# Changes to a minibinder for single-stranded DNA-binding protein

The target is single-stranded DNA-binding protein.

Target sequence: MARGLNKAIIIGSLGADPDMKYATSGTAICTLSVATNETWTDKQGQKQERTEWHRVKLFDKLAEIANEYLRKGALVYFEGKIRTDKYTDREGVERYATSILANEMQMLGGKREDSNADRRSEPPTNAGRQDRPARQHTQDPPDFPEDDIPF

Starting binder sequence: GEEEMVAMVEEMFAMQPRLAELFLRGRRGDPEARREYRRAARAYNEFMARFSGEELEEAYRVYAERR

Predicted structure:
């Protein structure tokens, strides 16, 4: 039972290619670095800019889709929840990582109907299940122990 | 050099707010926003196709340092 609302929505562009990894359970985890940029005029009348970098994590089927179709510069919509995890780095230091755990993704500007997935990666004849559509979102992201997420 | 990389990132970022707005309006059922979104997305794709991933990564780095 949720006792509050934890919802994050961002539209931003990838600063690096997707980083795909697998948890001990076998769950696919794709980590993306996503930029959002804003501008404003401050009280002194000067124009300001800020780029905020977001860590976005996708799981299972969404992770596979992101890893296959996204590249640096892709503009993507994400919807999910914010989570901060504590982990110990390779040097034994405790660190905190804040991520958006996305359960919905939709590619803007970076992919079209003529993407390789639509033209070249049609399911092989051995797939046999044409009634399974590619979904752009999944159920709520699972919690993972810090040891399974190599941040 | 560096001025071109900063300009590239600035232009990329400048295209994004309109794309985002059109996308969100289209999700809410505005068919005119959906049509305009498709045009804006095509222009964005054409702009981004001019650059390799390595060029973009370097441009992001330079942009962050110059801001």
């Amino acid at each position: 039972m949720a006792r509050g609302l934890n919802k994050a929505i961002i539209i931003g562009s990838l600063g690096a290619d997707p980083d795909m990894k697998y948890a001990t359970s076998g769950t696919a985890i794709c980590t993306l670095s996503v930029a959002t940029n804003e501008t404003w005029t401050d009280k002194q009348g000067q124009k300001q800019e800020r780029t905020e970098w977001h860590r976005v994590k996708l799981f299972d089927k969404l992770a596979e889709i992101a890893n296959e179709y996204l590249r640096k510069g892709a503009l993507v919509y994400f919807e999910g929840k914010i989570r901060t995890d504590k982990y110990t780095d390779r040097e034994g230091v405790e660190r905190y990582a804040t991520s958006i755990l996305a359960n919905e993704m939709q590619m803007l500007g970076g992919k079209r109907e003529d993407s390789n997935a639509d033209r070249r990666s049609e399911p092989p004849t051995n797939a046999g299940r044409q009634d399974r559509p590619a979904r752009q979102h999944t159920q709520d992201p699972p919690d993972f122990p810090e040891d399974d997420i190599p941040f | 050099g560096e001025e071109e990389m900063v300009a590239m990132v600035e232009e990329m970022f400048a295209m994004q707010p309109r794309l985002a707005e059109l996308f969100l309006r289209g999700r809410r059922g505005d068919p005119e926003a959906r049509r305009e979104y498709r045009r804006a997305a095509r222009a964005y794709n054409e702009f981004m196709a001019r650059f390799s991933g390595e060029e973009l990564e370097e441009a992001y780095r330079v942009y962050a340092e110059r801001r």

All structures and binding effects described here come from computation, not from measurement.

1. What happens with F13P, L19R and R27Q in the binder's first helix? F13 rests on target A35 and N37, and L19 on target L75. R27 hydrogen-bonds to target Y77 and forms salt bridges with target E79 and E104.

Result: The variant scores far below the starting design, with no reliable placement on the target. Proline may disrupt the helix, and the other changes remove hydrophobic contact and charge pairing, but their effects cannot be separated.

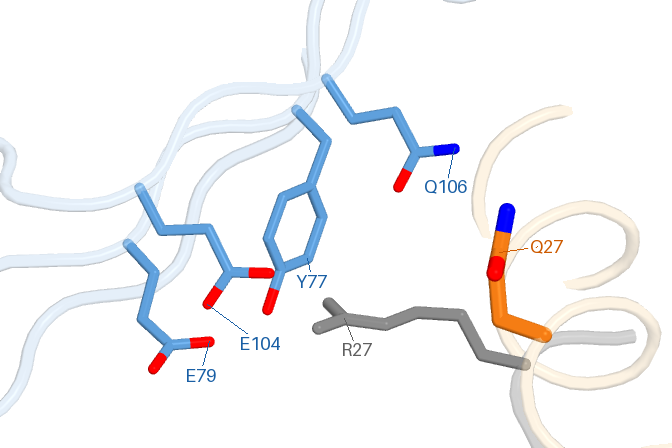
R27Q, overlaid on the earlier pose, near target Y77, E79 and E104, with the old side chain gray, the new one orange and target residues blue. Dashes in these pictures mark polar contacts in a single prediction; some don't hold up in repeat predictions, and the text doesn't count them.

2. How do Q16I, L19Y and G53Q fare? Binder Q16 hydrogen-bonds to target S13 and, like L19, contacts target L75. G53, in the third helix, grazes target K72.

Result: The variant comes out behind in the prediction, and its position is uncertain. Isoleucine cannot keep the hydrogen bond and tyrosine may crowd L75, though neither is tested alone.

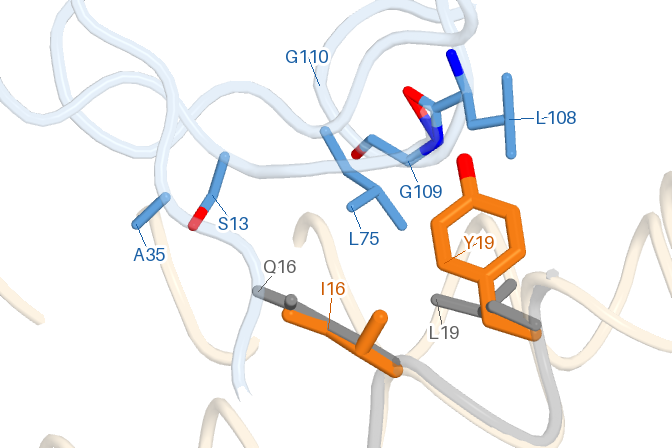
L19Y and Q16I, overlaid on the earlier pose, near target S13 and L75.

3. What follows from L24S, L56F and Y60N? Binder L24 lies against target I11 and Y77, and L56 against target K72. Y60 hydrogen-bonds to target S13 and the L14 backbone, and touches L14, G15 and W53.

Result: Predicted binding weakens sharply, and no dependable pose emerges. Small polar residues at 24 and 60 probably leave surface uncovered, and the bulkier F56 may also contribute.

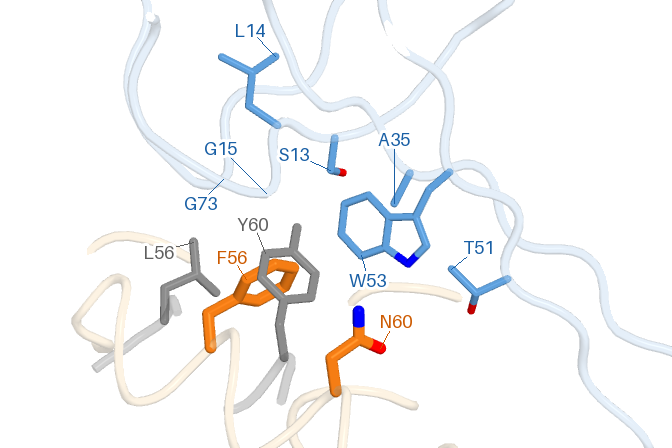
Y60N and L56F near target S13, L14, G15 and W53.

4. What does Q16M do alone? The binder's glutamine bonds to target S13 while lying against target L75.

Result: The variant scores far below the working design and cannot be placed with confidence. Methionine is similar in length but a poor hydrogen-bond partner, suggesting that this position needs a polar tip.

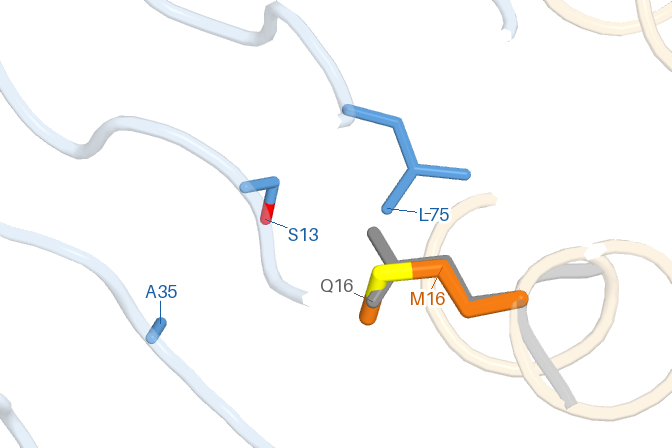
Q16M, overlaid on the earlier pose, near target S13 and L75.

5. What is the effect of F13L with A20S? Binder F13 covers target A35 and N37, and A20 meets target I11.

Result: The pair is predicted to weaken binding, leaving the pose uncertain. Leucine offers less flat surface than a ring, and serine puts a hydroxyl against a hydrocarbon side chain; either could be responsible.

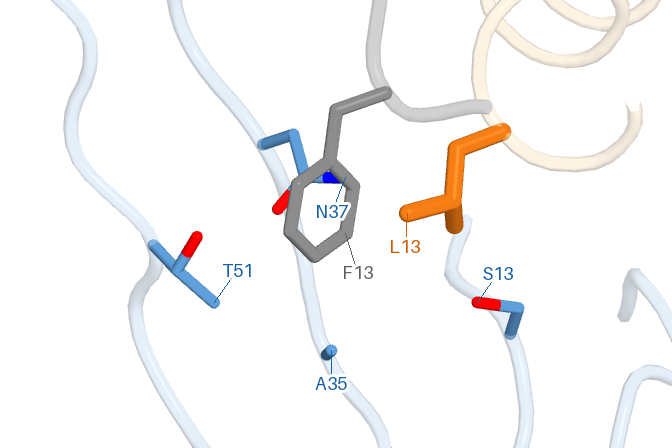
F13L near target A35, N37 and T51.

6. How does the binder respond to F23M, R27F and A41V? F23 sits against target Y77, Q106 and L108, and R27 engages target Y77, E79 and E104. A41, in the second helix, has no lasting contact.

Result: The variant falls far behind in the prediction, without a trustworthy pose. Losing the ring at 23 or the charge at 27 could explain this.

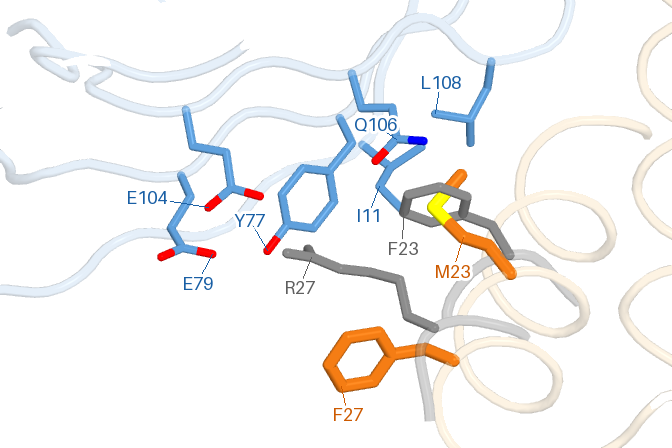
F23M and R27F, overlaid on the earlier pose, near target Y77, E79, Q106 and L108.

7. What happens with Y44H? This second-helix tyrosine hydrogen-bonds to the backbone of target G73 and lies over target L75 and G109.

Result: The change is predicted to weaken binding greatly, and the binder finds no convincing position. The shorter, more polar histidine probably cannot span the same surface.

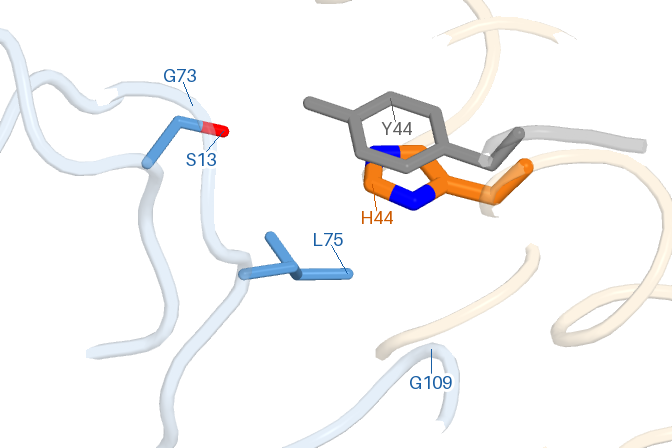
Y44H near target G73, L75 and G109.

8. What does removing a hydroxyl through Y37F do? Binder Y37, in the second helix, contacts target L108.

Result: The variant scores above the starting design and becomes the working design. F37 keeps the L108 contact, and a purely hydrocarbon ring may suit leucine better. Binder L24 loses target Y77 and binder Y63 loses its bond to target N37, so the contacts alone do not explain the gain.

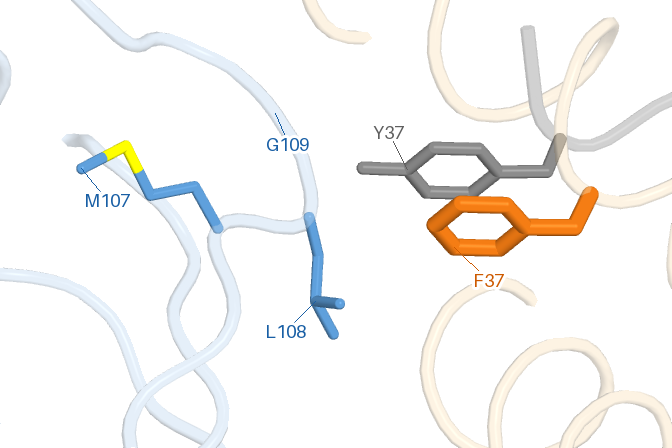
Y37F near target M107, L108 and G109.

9. How does F23M fare by itself? The binder's ring lies across target Y77, Q106 and L108.

Result: It scores far below the working design, with no secure placement. This change alone is therefore enough for a large predicted loss, probably because a flexible chain cannot replace the broad, rigid ring.

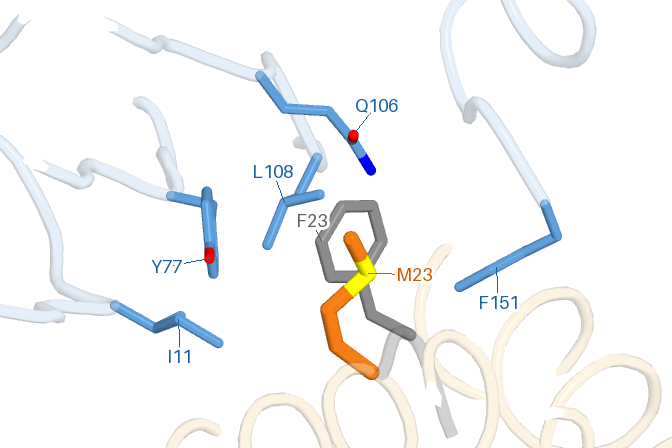
F23M near target Y77, Q106 and L108.

10. What about F23I, F37R and Y44N together? Binder F23 contacts target Y77, Q106 and L108, and F37 also meets L108. Y44 bonds to the target's G73 backbone and covers L75, G109 and G110.

Result: Predicted binding drops steeply and the pose is unresolved. Removing these rings probably strips much of the hydrophobic interface, consistent with variants 7 and 9, though the share due to F37R is unknown.

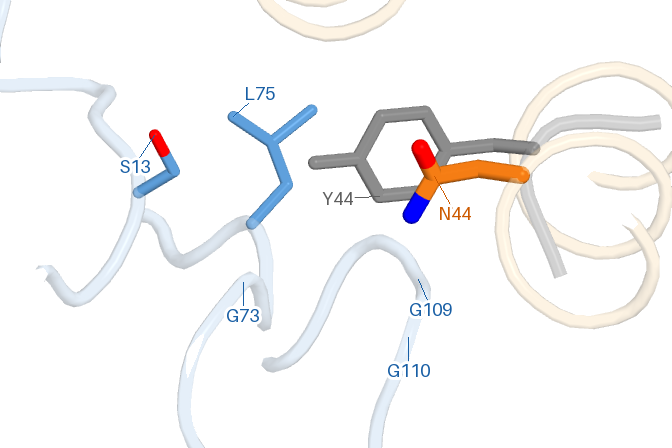
Y44N, overlaid on the earlier pose, near target G73, L75, G109 and G110.

11. What does shortening an acid through E57D do? Binder E57, in the third helix, lies against target K72 and forms a salt bridge with it.

Result: The change is predicted to strengthen binding and joins the working design. D57 keeps both interactions, perhaps holding the lysine with less side-chain motion. The contacts offer no clear explanation, since binder Y60 loses its bond to target S13 and its packing against L14 and W53.

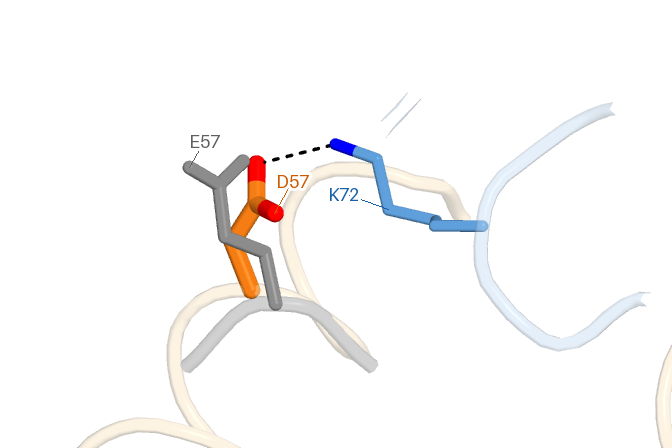
E57D beside target K72.

12. How do P17R and A41Q fare? Binder P17, in the first helix, has no steady partner, and A41 only brushes target L108.

Result: The variant comes out ahead in the prediction, and both changes carry forward. R17 hydrogen-bonds to target N37, while Q41 rests against target L108 and bonds to its backbone. Longer polar side chains seem to reach unused partners, although neither earns separate credit. Elsewhere, binder R27 loses target E104, binder Y44 loses target L75, and binder E10 again approaches the like-charged target E49.

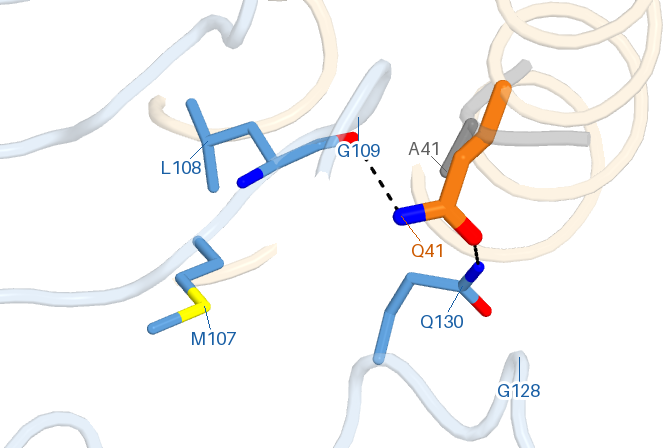
A41Q near target M107, L108 and G109.

13. What follows from E10R, M12Q and Q16E in the first helix? Binder E10 sits near target E49, M12 has no consistent contact, and Q16 bonds to target S13 and touches L75.

Result: The variant scores above the working design and replaces it. R10 turns a likely repulsion into a salt bridge with E49, Q12 bonds to S13, and E16 keeps the glutamine's contacts. The pose shifts: binder Y44 regains target L75 but loses its G73 bond, binder M48 meets target G110, and the backbone of binder F51 bonds to target K111. The gain belongs to the changes as a group.

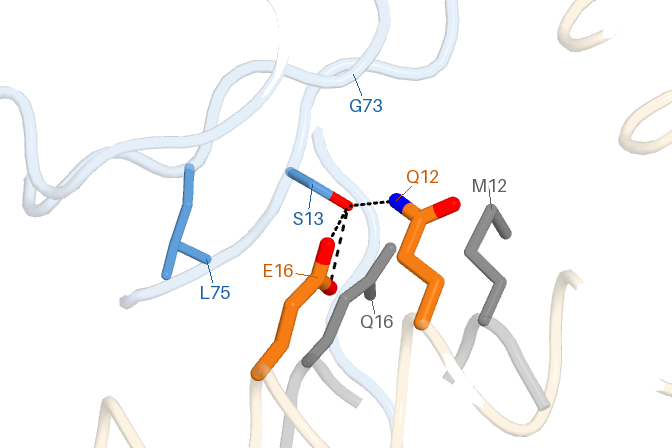
Q16E and M12Q near target S13, G73 and L75.

14. What happens when E16Q restores the original glutamine? Binder E16 hydrogen-bonds to target S13 and lies against L75.

Result: The variant comes out far behind in the prediction. Q16 keeps both contacts, but the binder shifts. Its Q12 loses target S13, F13 loses target A35, and R17 no longer rests on target N37, despite new bonds to target G73 and K72. Glutamate matters in this background, perhaps as a stronger hydrogen-bond acceptor that steadies the helix.

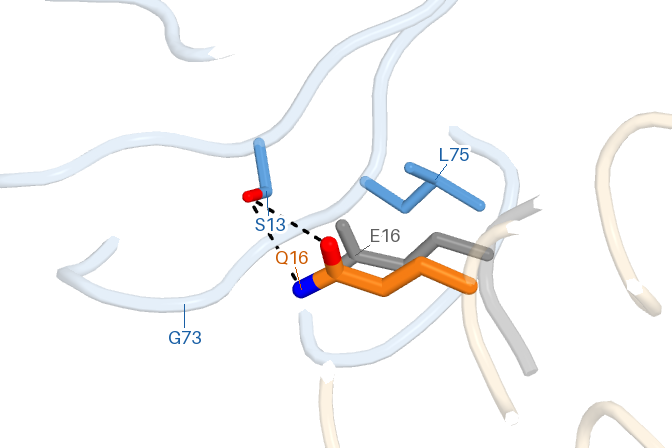
E16Q near target S13, G73 and L75.

15. What is the effect of R27E with R34S? Binder R27 lies along target Y77 and hydrogen-bonds to it, while R34 has no regular partner.

Result: The pair is predicted to weaken binding. E27 gives up Y77 for a salt bridge with target R135, and S34 makes no steady contact. Binder Q41 stops resting on target L108, while M48 gains a backbone bond to target K111. An acid probably suits the area near target E79 poorly, but R34S may contribute too.

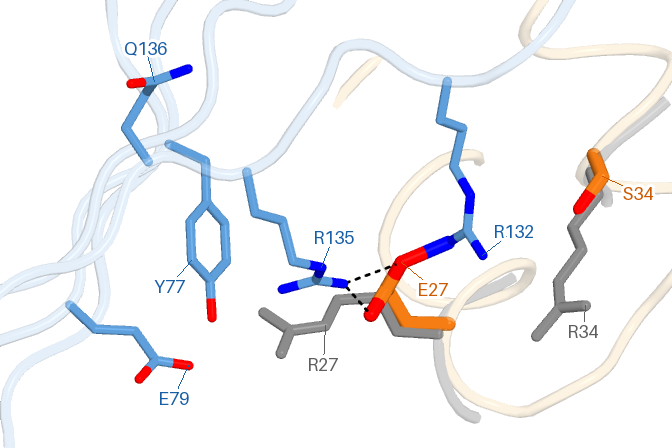
R27E and R34S with target Y77, E79 and R135.

16. How do F13W, A49P and F51W fare? Binder F13 covers target A35, N37 and T51. A49, in the second helix, grazes target K111, and F51, in the following loop, bonds to K111 through its backbone.

Result: The variant scores below the working design. Both tryptophans keep the old contacts, while P49 loses its own. Binder G53 gains a backbone bond to target K72, but Q41 loses packing against target L108 and Y63 its bond to target T51. Proline may distort the helix, or the larger rings may displace their neighbors.

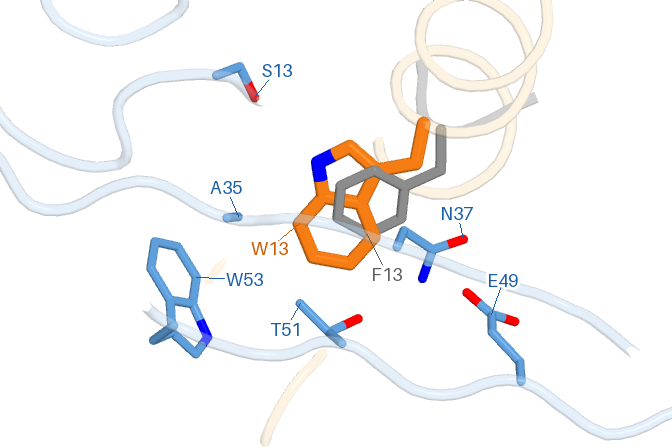
F13W near target A35, N37 and T51, with the old binder overlaid on the new pose.

17. What does Y60A do? The binder's tyrosine now rests only on target G15.

Result: A large weakening of binding is predicted. A60 has no steady contact and the pose moves. Binder Q12 loses target S13, and F13 loses target A35 and T51, although binder R27 and D57 gain salt bridges to target E104 and R112. The ring probably braces the binder against the flat surface that glycine leaves exposed.

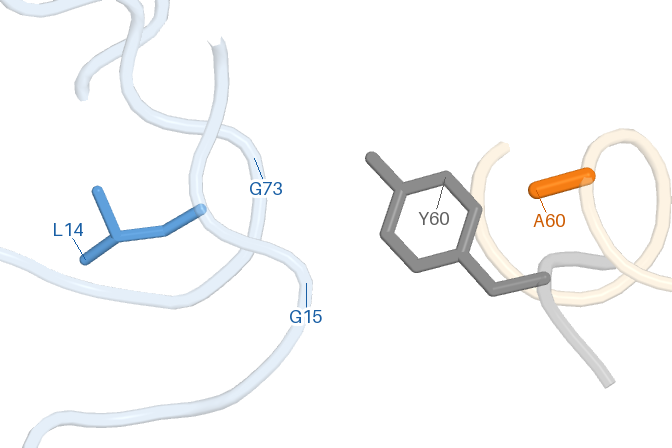
Y60A near target L14, G15 and G73.

18. What comes of G53D with R67Q? Binder G53 lightly touches target K72, and the terminal R67 has no stable contact.

Result: The variant scores about level with the working design and is not kept. D53 forms a salt bridge with target R71 and leans on K72, while Q67 brushes target T51. An exposed salt bridge may gain little over contact with water.

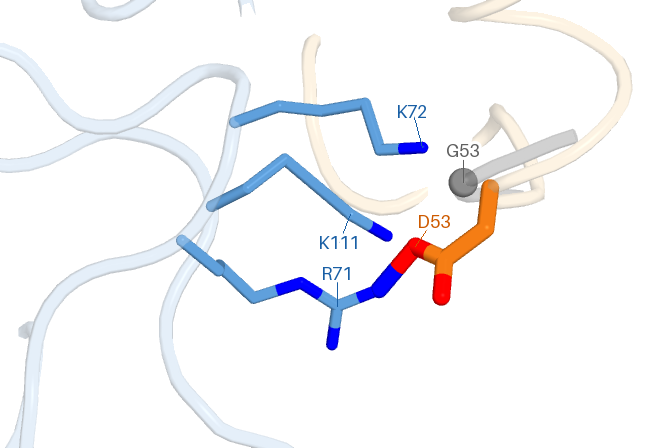
G53D near target R71 and K72, with the old binder overlaid on the new pose.

19. What does L19M do? Binder L19, in the first helix, contacts target L75.

Result: Predicted binding is essentially unchanged, and the working design keeps leucine. M19 makes the same contact, suggesting that either of these similarly sized hydrophobic side chains fits.

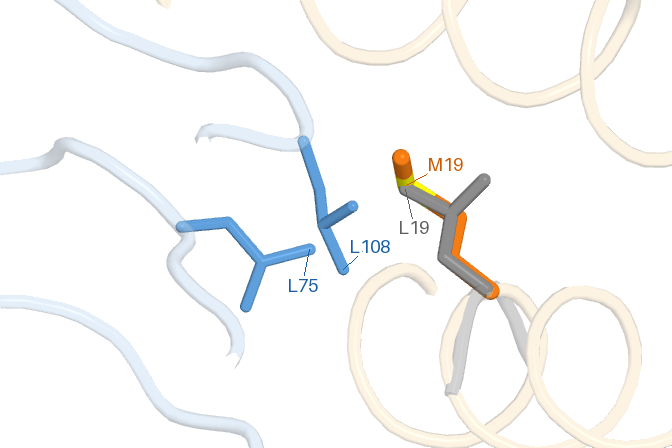
L19M near target L75 and L108.

The best design overall is variant 13, which carries E10R, M12Q, Q16E, P17R, Y37F, A41Q and E57D. It scores far above the starting design, and its interface is modeled with confidence.

Final binder sequence: GEEEMVAMVREQFAMERRLAELFLRGRRGDPEARREFRRAQRAYNEFMARFSGEELDEAYRVYAERR

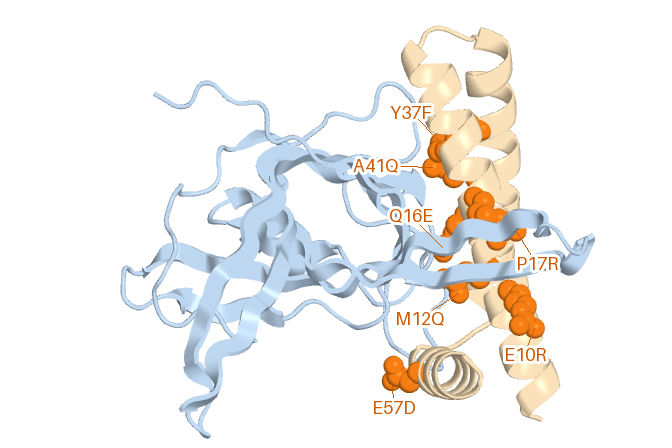
The whole final complex, with the target pale blue, the binder pale orange and side chains that differ from the start as orange spheres.

The predictions favor a binder that covers the target's strands with aromatic rings. The clearest cases are binder F23 against target Y77, Q106 and L108, Y44 over target L75, G109 and G110, and Y60 on target G15. Phenylalanine is preferred to tyrosine at binder 37, and leucine or methionine serves at 19. Binder F13, A20 and L24 complete this surface, though they are tested only in combinations.

Around the rings, the predictions favor glutamate at binder 16 for target S13 and aspartate at 57 for target K72. With support from grouped changes only, they also favor R10 for target E49, Q12 for target S13, R17 for target N37, R27 for target Y77 and Q41 for the target's L108 backbone. They argue against removing the rings at 23, 44 or 60 and against a hydrophobic residue at 16, and less firmly against an acid at 27 or new prolines within helices. An extra salt bridge at the edge of the interface need not improve predicted binding.